# Reading minibinder mutations against a DUF551 protein

The target is a DUF551 domain-containing protein from Oceanospirillum.

Target sequence: MTTRFPDIEIYVNDPELEQIVQWLNEVFASVEEPVRLDKRTLLYKTINADGKEIPVNVVEKAAGKYWSVWFDSPESPWATDIDCARAAFAYFNTTIRCSVGSWEPDQPMDLWWQISKKGEGEISWPD

Starting binder sequence: GLEEFKEIADLAIFIMRKSVDFLDDVSDKVSKETKKEIGDALLDLFDKIFEKMEKLFKKMPPSDIVYRLHRQFFLAYKQSKEDVKEIVNQ

The predicted pose of the binder on its target:
Amino acid sequence: MTTRFPDIEIYVNDPELEQIVQWLNEVFASVEEPVRLDKRTLLYKTINADGKEIPVNVVEKAAGKYWSVWFDSPESPWATDIDCARAAFAYFNTTIRCSVGSWEPDQPMDLWWQISKKGEGEISWPD
Amino acid sequence: GLEEFKEIADLAIFIMRKSVDFLDDVSDKVSKETKKEIGDALLDLFDKIFEKMEKLFKKMPPSDIVYRLHRQFFLAYKQSKEDVKEIVNQ
């Protein structure tokens, strides 16, 4: 049994695509040209420091002004969404939202973790 | 299995977002009344998709990845409905 999540997903408030791509290039050893899956969605293939491929799904305005960045692999640099969200906040300097933890029975679907200049905490989203 | 369920969840999200894009694309080409009618039909479709998908989520063995997909879907559903309402009110 492991505490590392099988995937990592964060939501970034109103970024530029260029900022996201620049961040991915700083985080990963390489970032391949994306495949556009639809109007809002780009799929990047990234290679981490260990040579493992990590698909990264980027959705423009997945929820309001928030873009989603979904690392669909356990091989990302972060063990949890919150770890990734803290790294993203340090890079983007804007509000970041993510899941609060592992699945639990009866966990509210609108319960999220928010990191902003005011701090970190649980929020209801959508609000 | 899990991979097939992931594909179904992704498709549900895609349909809702594509429908919003369609409404947005035609919003200045149709009457206000027609835009409202299309919007109402999409809201009904999204609610039907939501009902069906929530039943499927209940049948899945609980896991972190199923939870991930559920939260992605829930947020997409809620946001797509708000997007339709906003476009109709333009």

Every structure and effect described here is computed rather than measured.

## 1. p.Arg17Lys

Q: How does p.Arg17Lys, in the binder's first helix, look for predicted binding?

A: Poor; modelled binding deteriorates. Arginine rests against target Arg40 and Ala62, despite sharing Arg40's charge. Lysine trades that packing for a hydrogen bond to the Ala62 backbone, though why this costs is unclear. The starting binder remains the parent sequence.

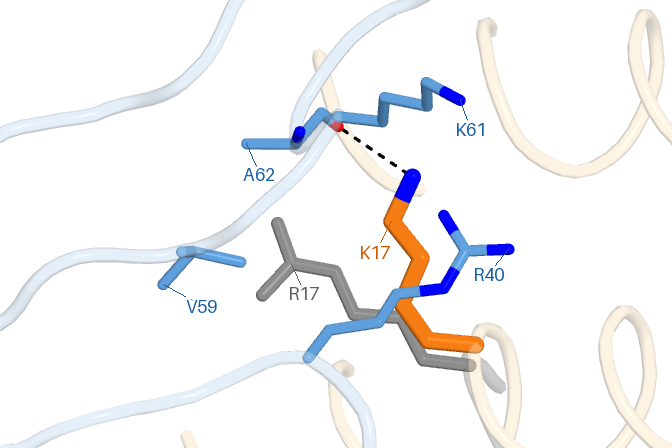
Binder p.Arg17Lys beside target Arg40 and Ala62, with the old side chain gray, the new one orange and target residues blue. Here and below, any dashes link polar atoms that lie close in one sampled model; only those that persist from model to model count as bonds in the text.

## 2. p.Glu82Tyr

Q: Does p.Glu82Tyr, in the third helix, affect predicted binding?

A: It seems to: computed binding weakens. Glutamate only grazes target Pro126, and tyrosine finds no lasting partner. The harm may be indirect, since packing on target Pro6, Asp7 and Glu9 is reduced elsewhere.

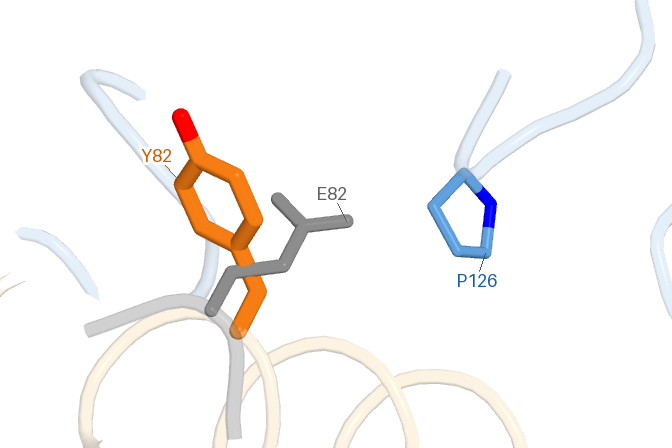
Binder p.Glu82Tyr with target Pro126.

## 3. p.Glu82Phe

Q: Does p.Glu82Phe sacrifice predicted binding strength?

A: Yes, modelled strength is sacrificed. Phenylalanine also fails to engage the target, and binder Arg68 loses touch with target Trp70. Glutamate apparently suits this peripheral position better than either ring, and it stays.

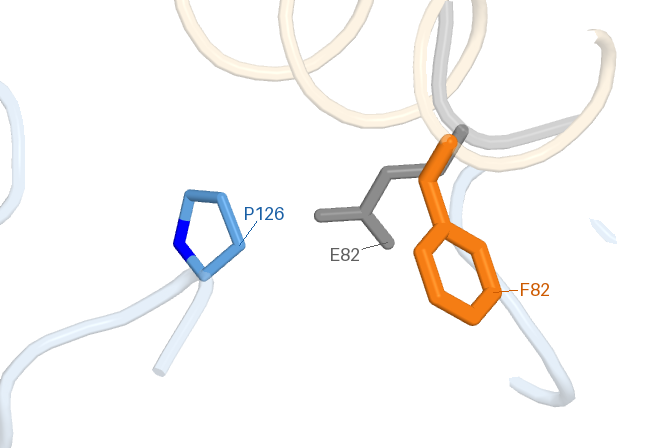
Binder p.Glu82Phe with target Pro126.

## 4. p.Arg17Leu

Q: How does p.Arg17Leu look for predicted binding?

A: Unremarkable, with computed binding about the same. Leucine keeps the packing against target Arg40 and Ala62 that lysine loses, suggesting that this contact matters more than a positive charge. The parent sequence stands.

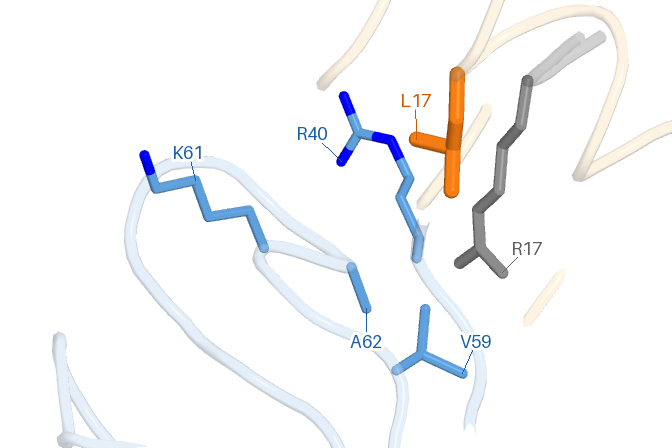
Binder p.Arg17Leu with target Arg40 and Ala62.

## 5. p.Arg68Val

Q: Does p.Arg68Val, in the third helix, affect how the binder is expected to bind?

A: It seems to: predicted binding weakens sharply. Arginine forms salt bridges with target Asp7 and Asp81, hydrogen-bonds to Ser99 and the Asp7 backbone, and lies against Glu9 and Trp70. Short, uncharged valine touches only Ser99, probably leaving this acidic patch without a partner.

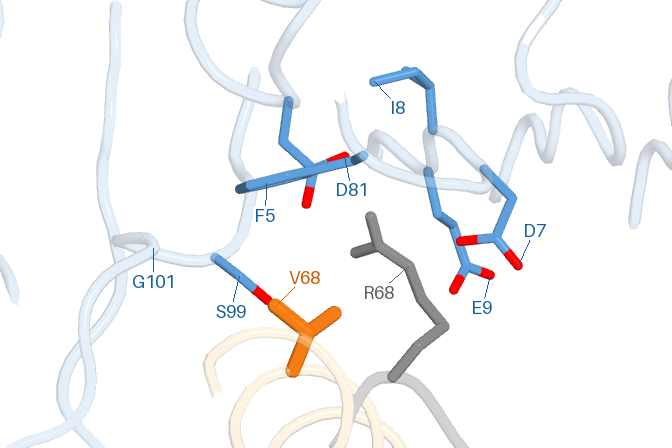
Binder p.Arg68Val with target Asp7, Glu9, Asp81 and Ser99.

## 6. p.Pro62Ile

Q: Does p.Pro62Ile, in the loop before the third helix, sacrifice predicted strength?

A: No, modelled strength is roughly preserved. Both nonpolar side chains lean on target Trp103, which seems to accept either. The parent sequence keeps proline.

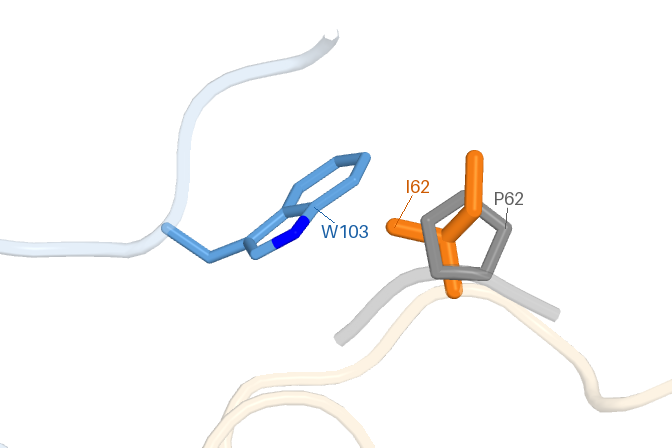
Binder p.Pro62Ile with target Trp103.

## 7. p.Arg68Tyr

Q: How does p.Arg68Tyr look for predicted binding?

A: Very poor; computed binding deteriorates greatly. This mutant cannot be placed reliably on the target, so its contacts are unknown. Like valine, tyrosine lacks the charge to pair with target Asp7 and Asp81, a plausible cause of both losses. Arginine stays.

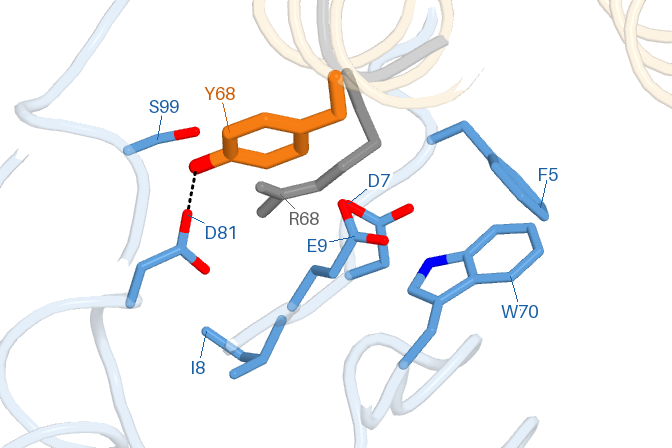
Binder p.Arg68Tyr with target Asp7, Trp70, Asp81 and Ser99.

## 8. p.Leu69Phe

Q: Does p.Leu69Phe, one residue along, affect predicted binding?

A: It doesn't appear to. Phenylalanine settles against target Trp70, which leucine merely brushes, but binder Arg68 loses its own contact with that ring. The two changes may cancel, and the mutation is left behind.

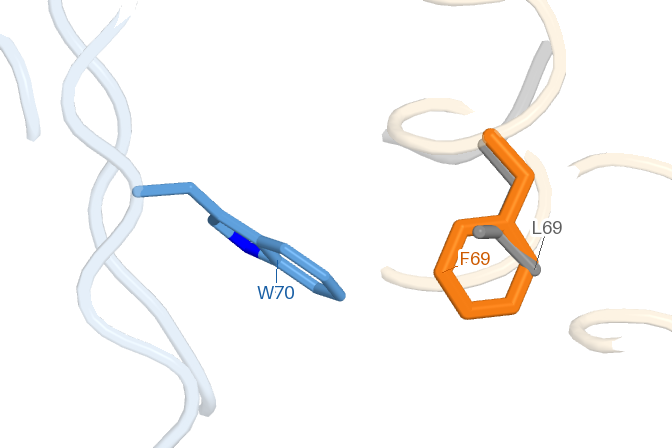
Binder p.Leu69Phe with target Trp70.

## 9. p.His70Arg

Q: Does the binder mutation p.His70Arg sacrifice predicted strength?

A: No, computed strength holds about level. Either side chain reaches from the third helix to target Met109, and arginine's charge gains no partner. Histidine is retained.

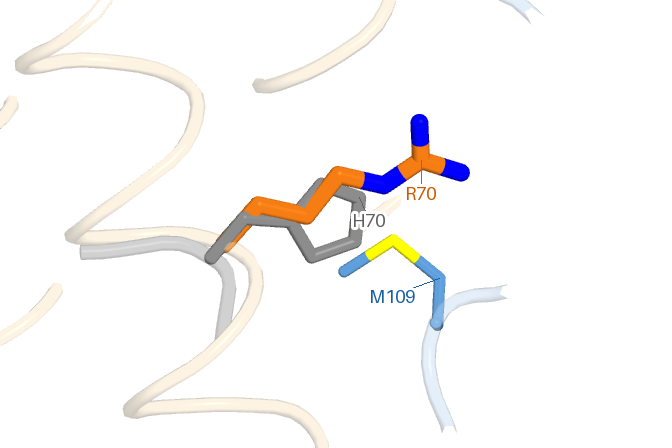
Binder p.His70Arg with target Met109.

## 10. p.Asp64Gln

Q: How does p.Asp64Gln, early in the third helix, look for predicted binding?

A: Promising: modelled binding improves. Glutamine keeps aspartate's contact with target Pro6 and its hydrogen bond to the Trp103 backbone, and also reaches Ser102. Extra length may help, as may shedding a negative charge near the target's acidic patch. This mutant becomes the parent sequence.

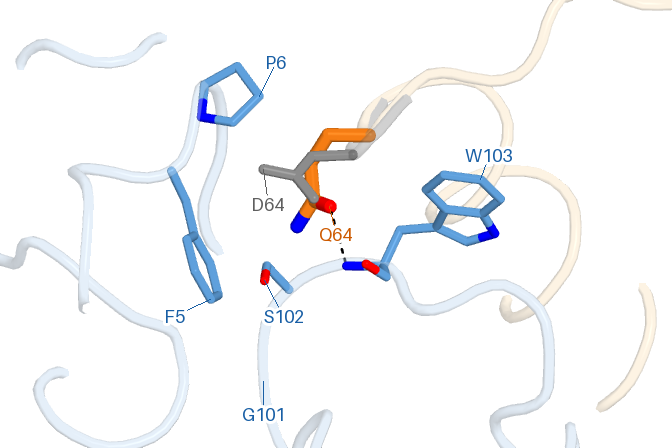
Binder p.Asp64Gln with target Pro6, Ser102 and Trp103.

## 11. p.Asp10Leu

Q: Does p.Asp10Leu, in the first helix, affect predicted binding?

A: It seems to: computed binding improves greatly. Aspartate has no stable contact, whereas leucine lies against target Trp70. Binder Lys6 also gains contact with that ring, and binder Arg17 with target Asp38 and Val59. The benefit could come from new packing or from removing the acid. The mutation joins the parent sequence.

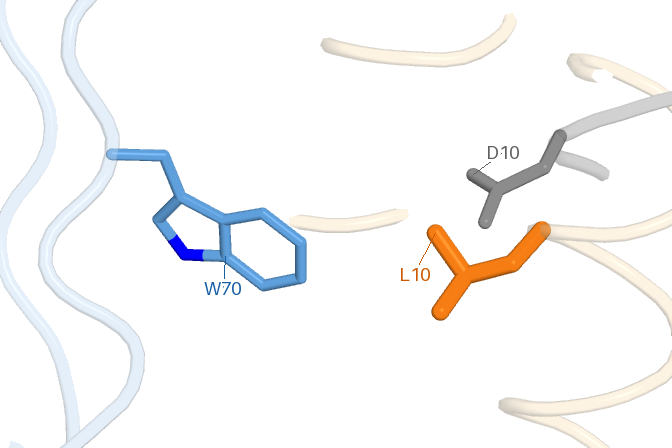
Binder p.Asp10Leu with target Trp70.

## 12. p.Arg71Val

Q: Does p.Arg71Val, in the third helix, sacrifice predicted strength?

A: No, modelled strength is largely preserved. Valine gives up arginine's hydrogen bond to the backbone of target Leu111 but still touches Met109 and Trp112. Packing may therefore be this position's main job. The parent sequence is unchanged.

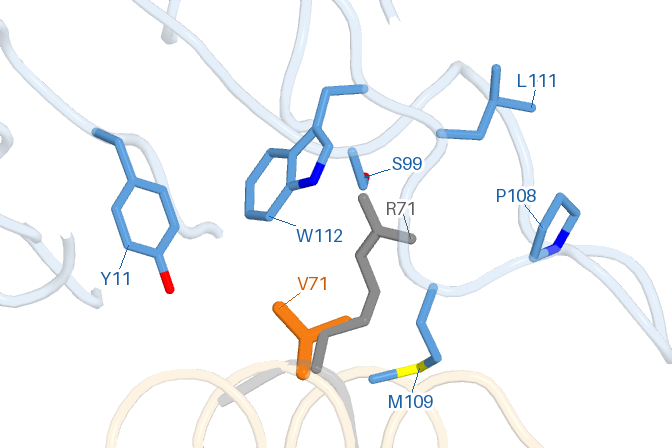
Binder p.Arg71Val with target Met109, Leu111 and Trp112.

## 13. p.Phe74Leu

Q: How does p.Phe74Leu, a helical turn further on, look for predicted binding?

A: Promising: computed binding improves. Phenylalanine contacts target Pro126 in the parent sequence, while leucine meets Met109 instead. Elsewhere, binder Pro62 gains target Pro105, and binder Gln64 exchanges a hydrogen bond for packing against target Phe5 and Trp103. The smaller side chain may let the helix seat better. This mutation is carried forward.

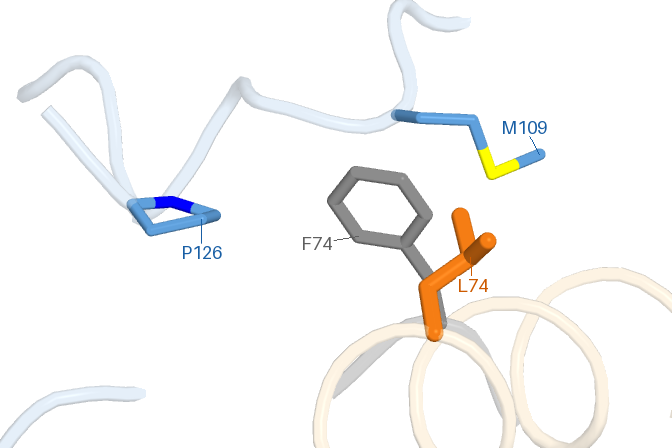
Binder p.Phe74Leu with target Met109 and Pro126.

## 14. p.Leu10Lys

Q: Does p.Leu10Lys affect how the binder is expected to bind?

A: It doesn't appear to, although lysine only skims target Trp70, where leucine packs. This suggests that the earlier gain owes more to removing aspartate than to adding a hydrophobic contact. Leucine stays in the parent sequence.

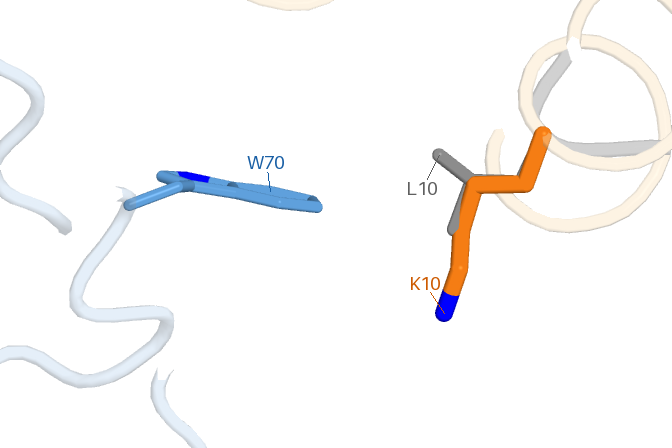
Binder p.Leu10Lys with target Trp70.

## 15. p.Asp24Trp

Q: Does p.Asp24Trp, in the first helix, sacrifice predicted strength?

A: No, modelled strength is about the same. Aspartate's salt bridge to target Lys39 disappears, and tryptophan makes no lasting contact in return, so that bridge probably contributes little. The mutation is not kept.

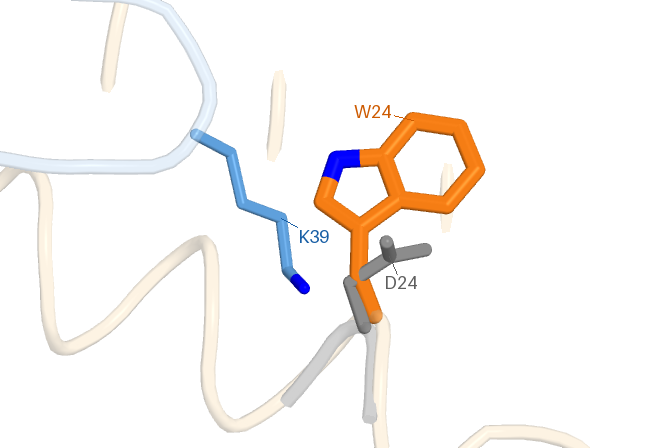
Binder p.Asp24Trp with target Lys39.

## 16. p.Leu75Ile

Q: How does p.Leu75Ile, in the third helix, look for predicted binding?

A: Unremarkable, with computed binding essentially unchanged. Leucine nestles among target Tyr11, Ala63, Trp112, Trp125 and Pro126. Isoleucine, which branches closer to the backbone, retains Tyr11, Ala63 and Trp112, and these seem to suffice. Leucine remains.

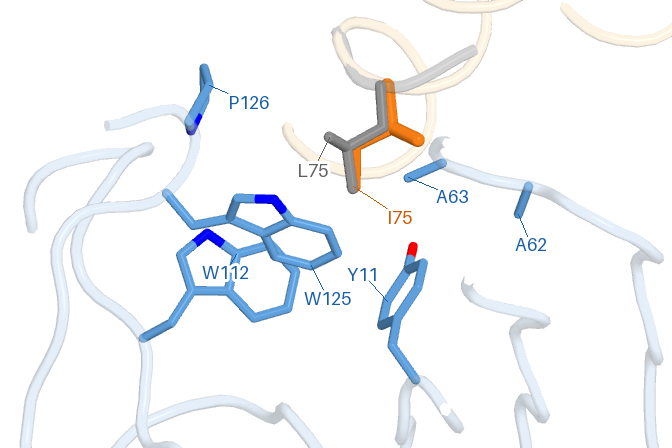
Binder p.Leu75Ile with target Tyr11, Ala63, Trp112, Trp125 and Pro126.

## What the target wants

The best design overall carries p.Asp10Leu + p.Asp64Gln + p.Phe74Leu and is predicted to bind far better than the starting binder.

Final binder sequence: GLEEFKEIALLAIFIMRKSVDFLDDVSDKVSKETKKEIGDALLDLFDKIFEKMEKLFKKMPPSQIVYRLHRQFLLAYKQSKEDVKEIVNQ

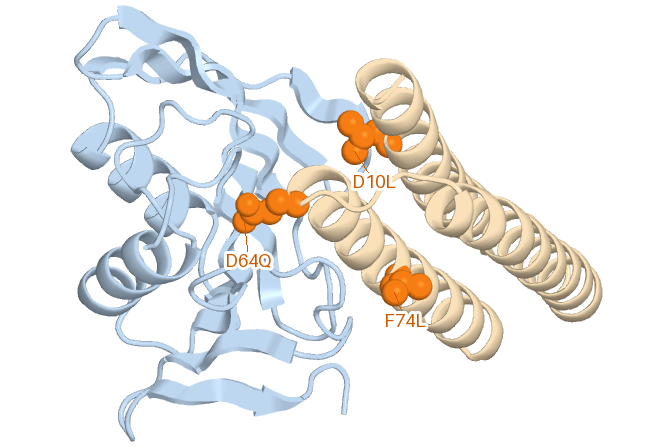
The whole final complex, with the target pale blue, the binder pale orange and side chains that differ from the start as orange spheres.

The predictions favor an interface carried by the binder's third helix. Its clearest requirement is Arg68, paired with target Asp7 and Asp81. Around that anchor, they prefer glutamine at binder position 64, against target Pro6 and Trp103, and leucine at 74, against target Met109. Binder positions 71 and 75 tolerate the tested replacements, which keep their packing on target Trp112.

On the binder's first helix, the predictions favor leucine or lysine over aspartate at position 10, near target Trp70, and accept arginine or leucine at 17. They advise against lysine at 17, tyrosine or phenylalanine at 82 and, above all, exchanging Arg68 for an uncharged residue such as valine or tyrosine.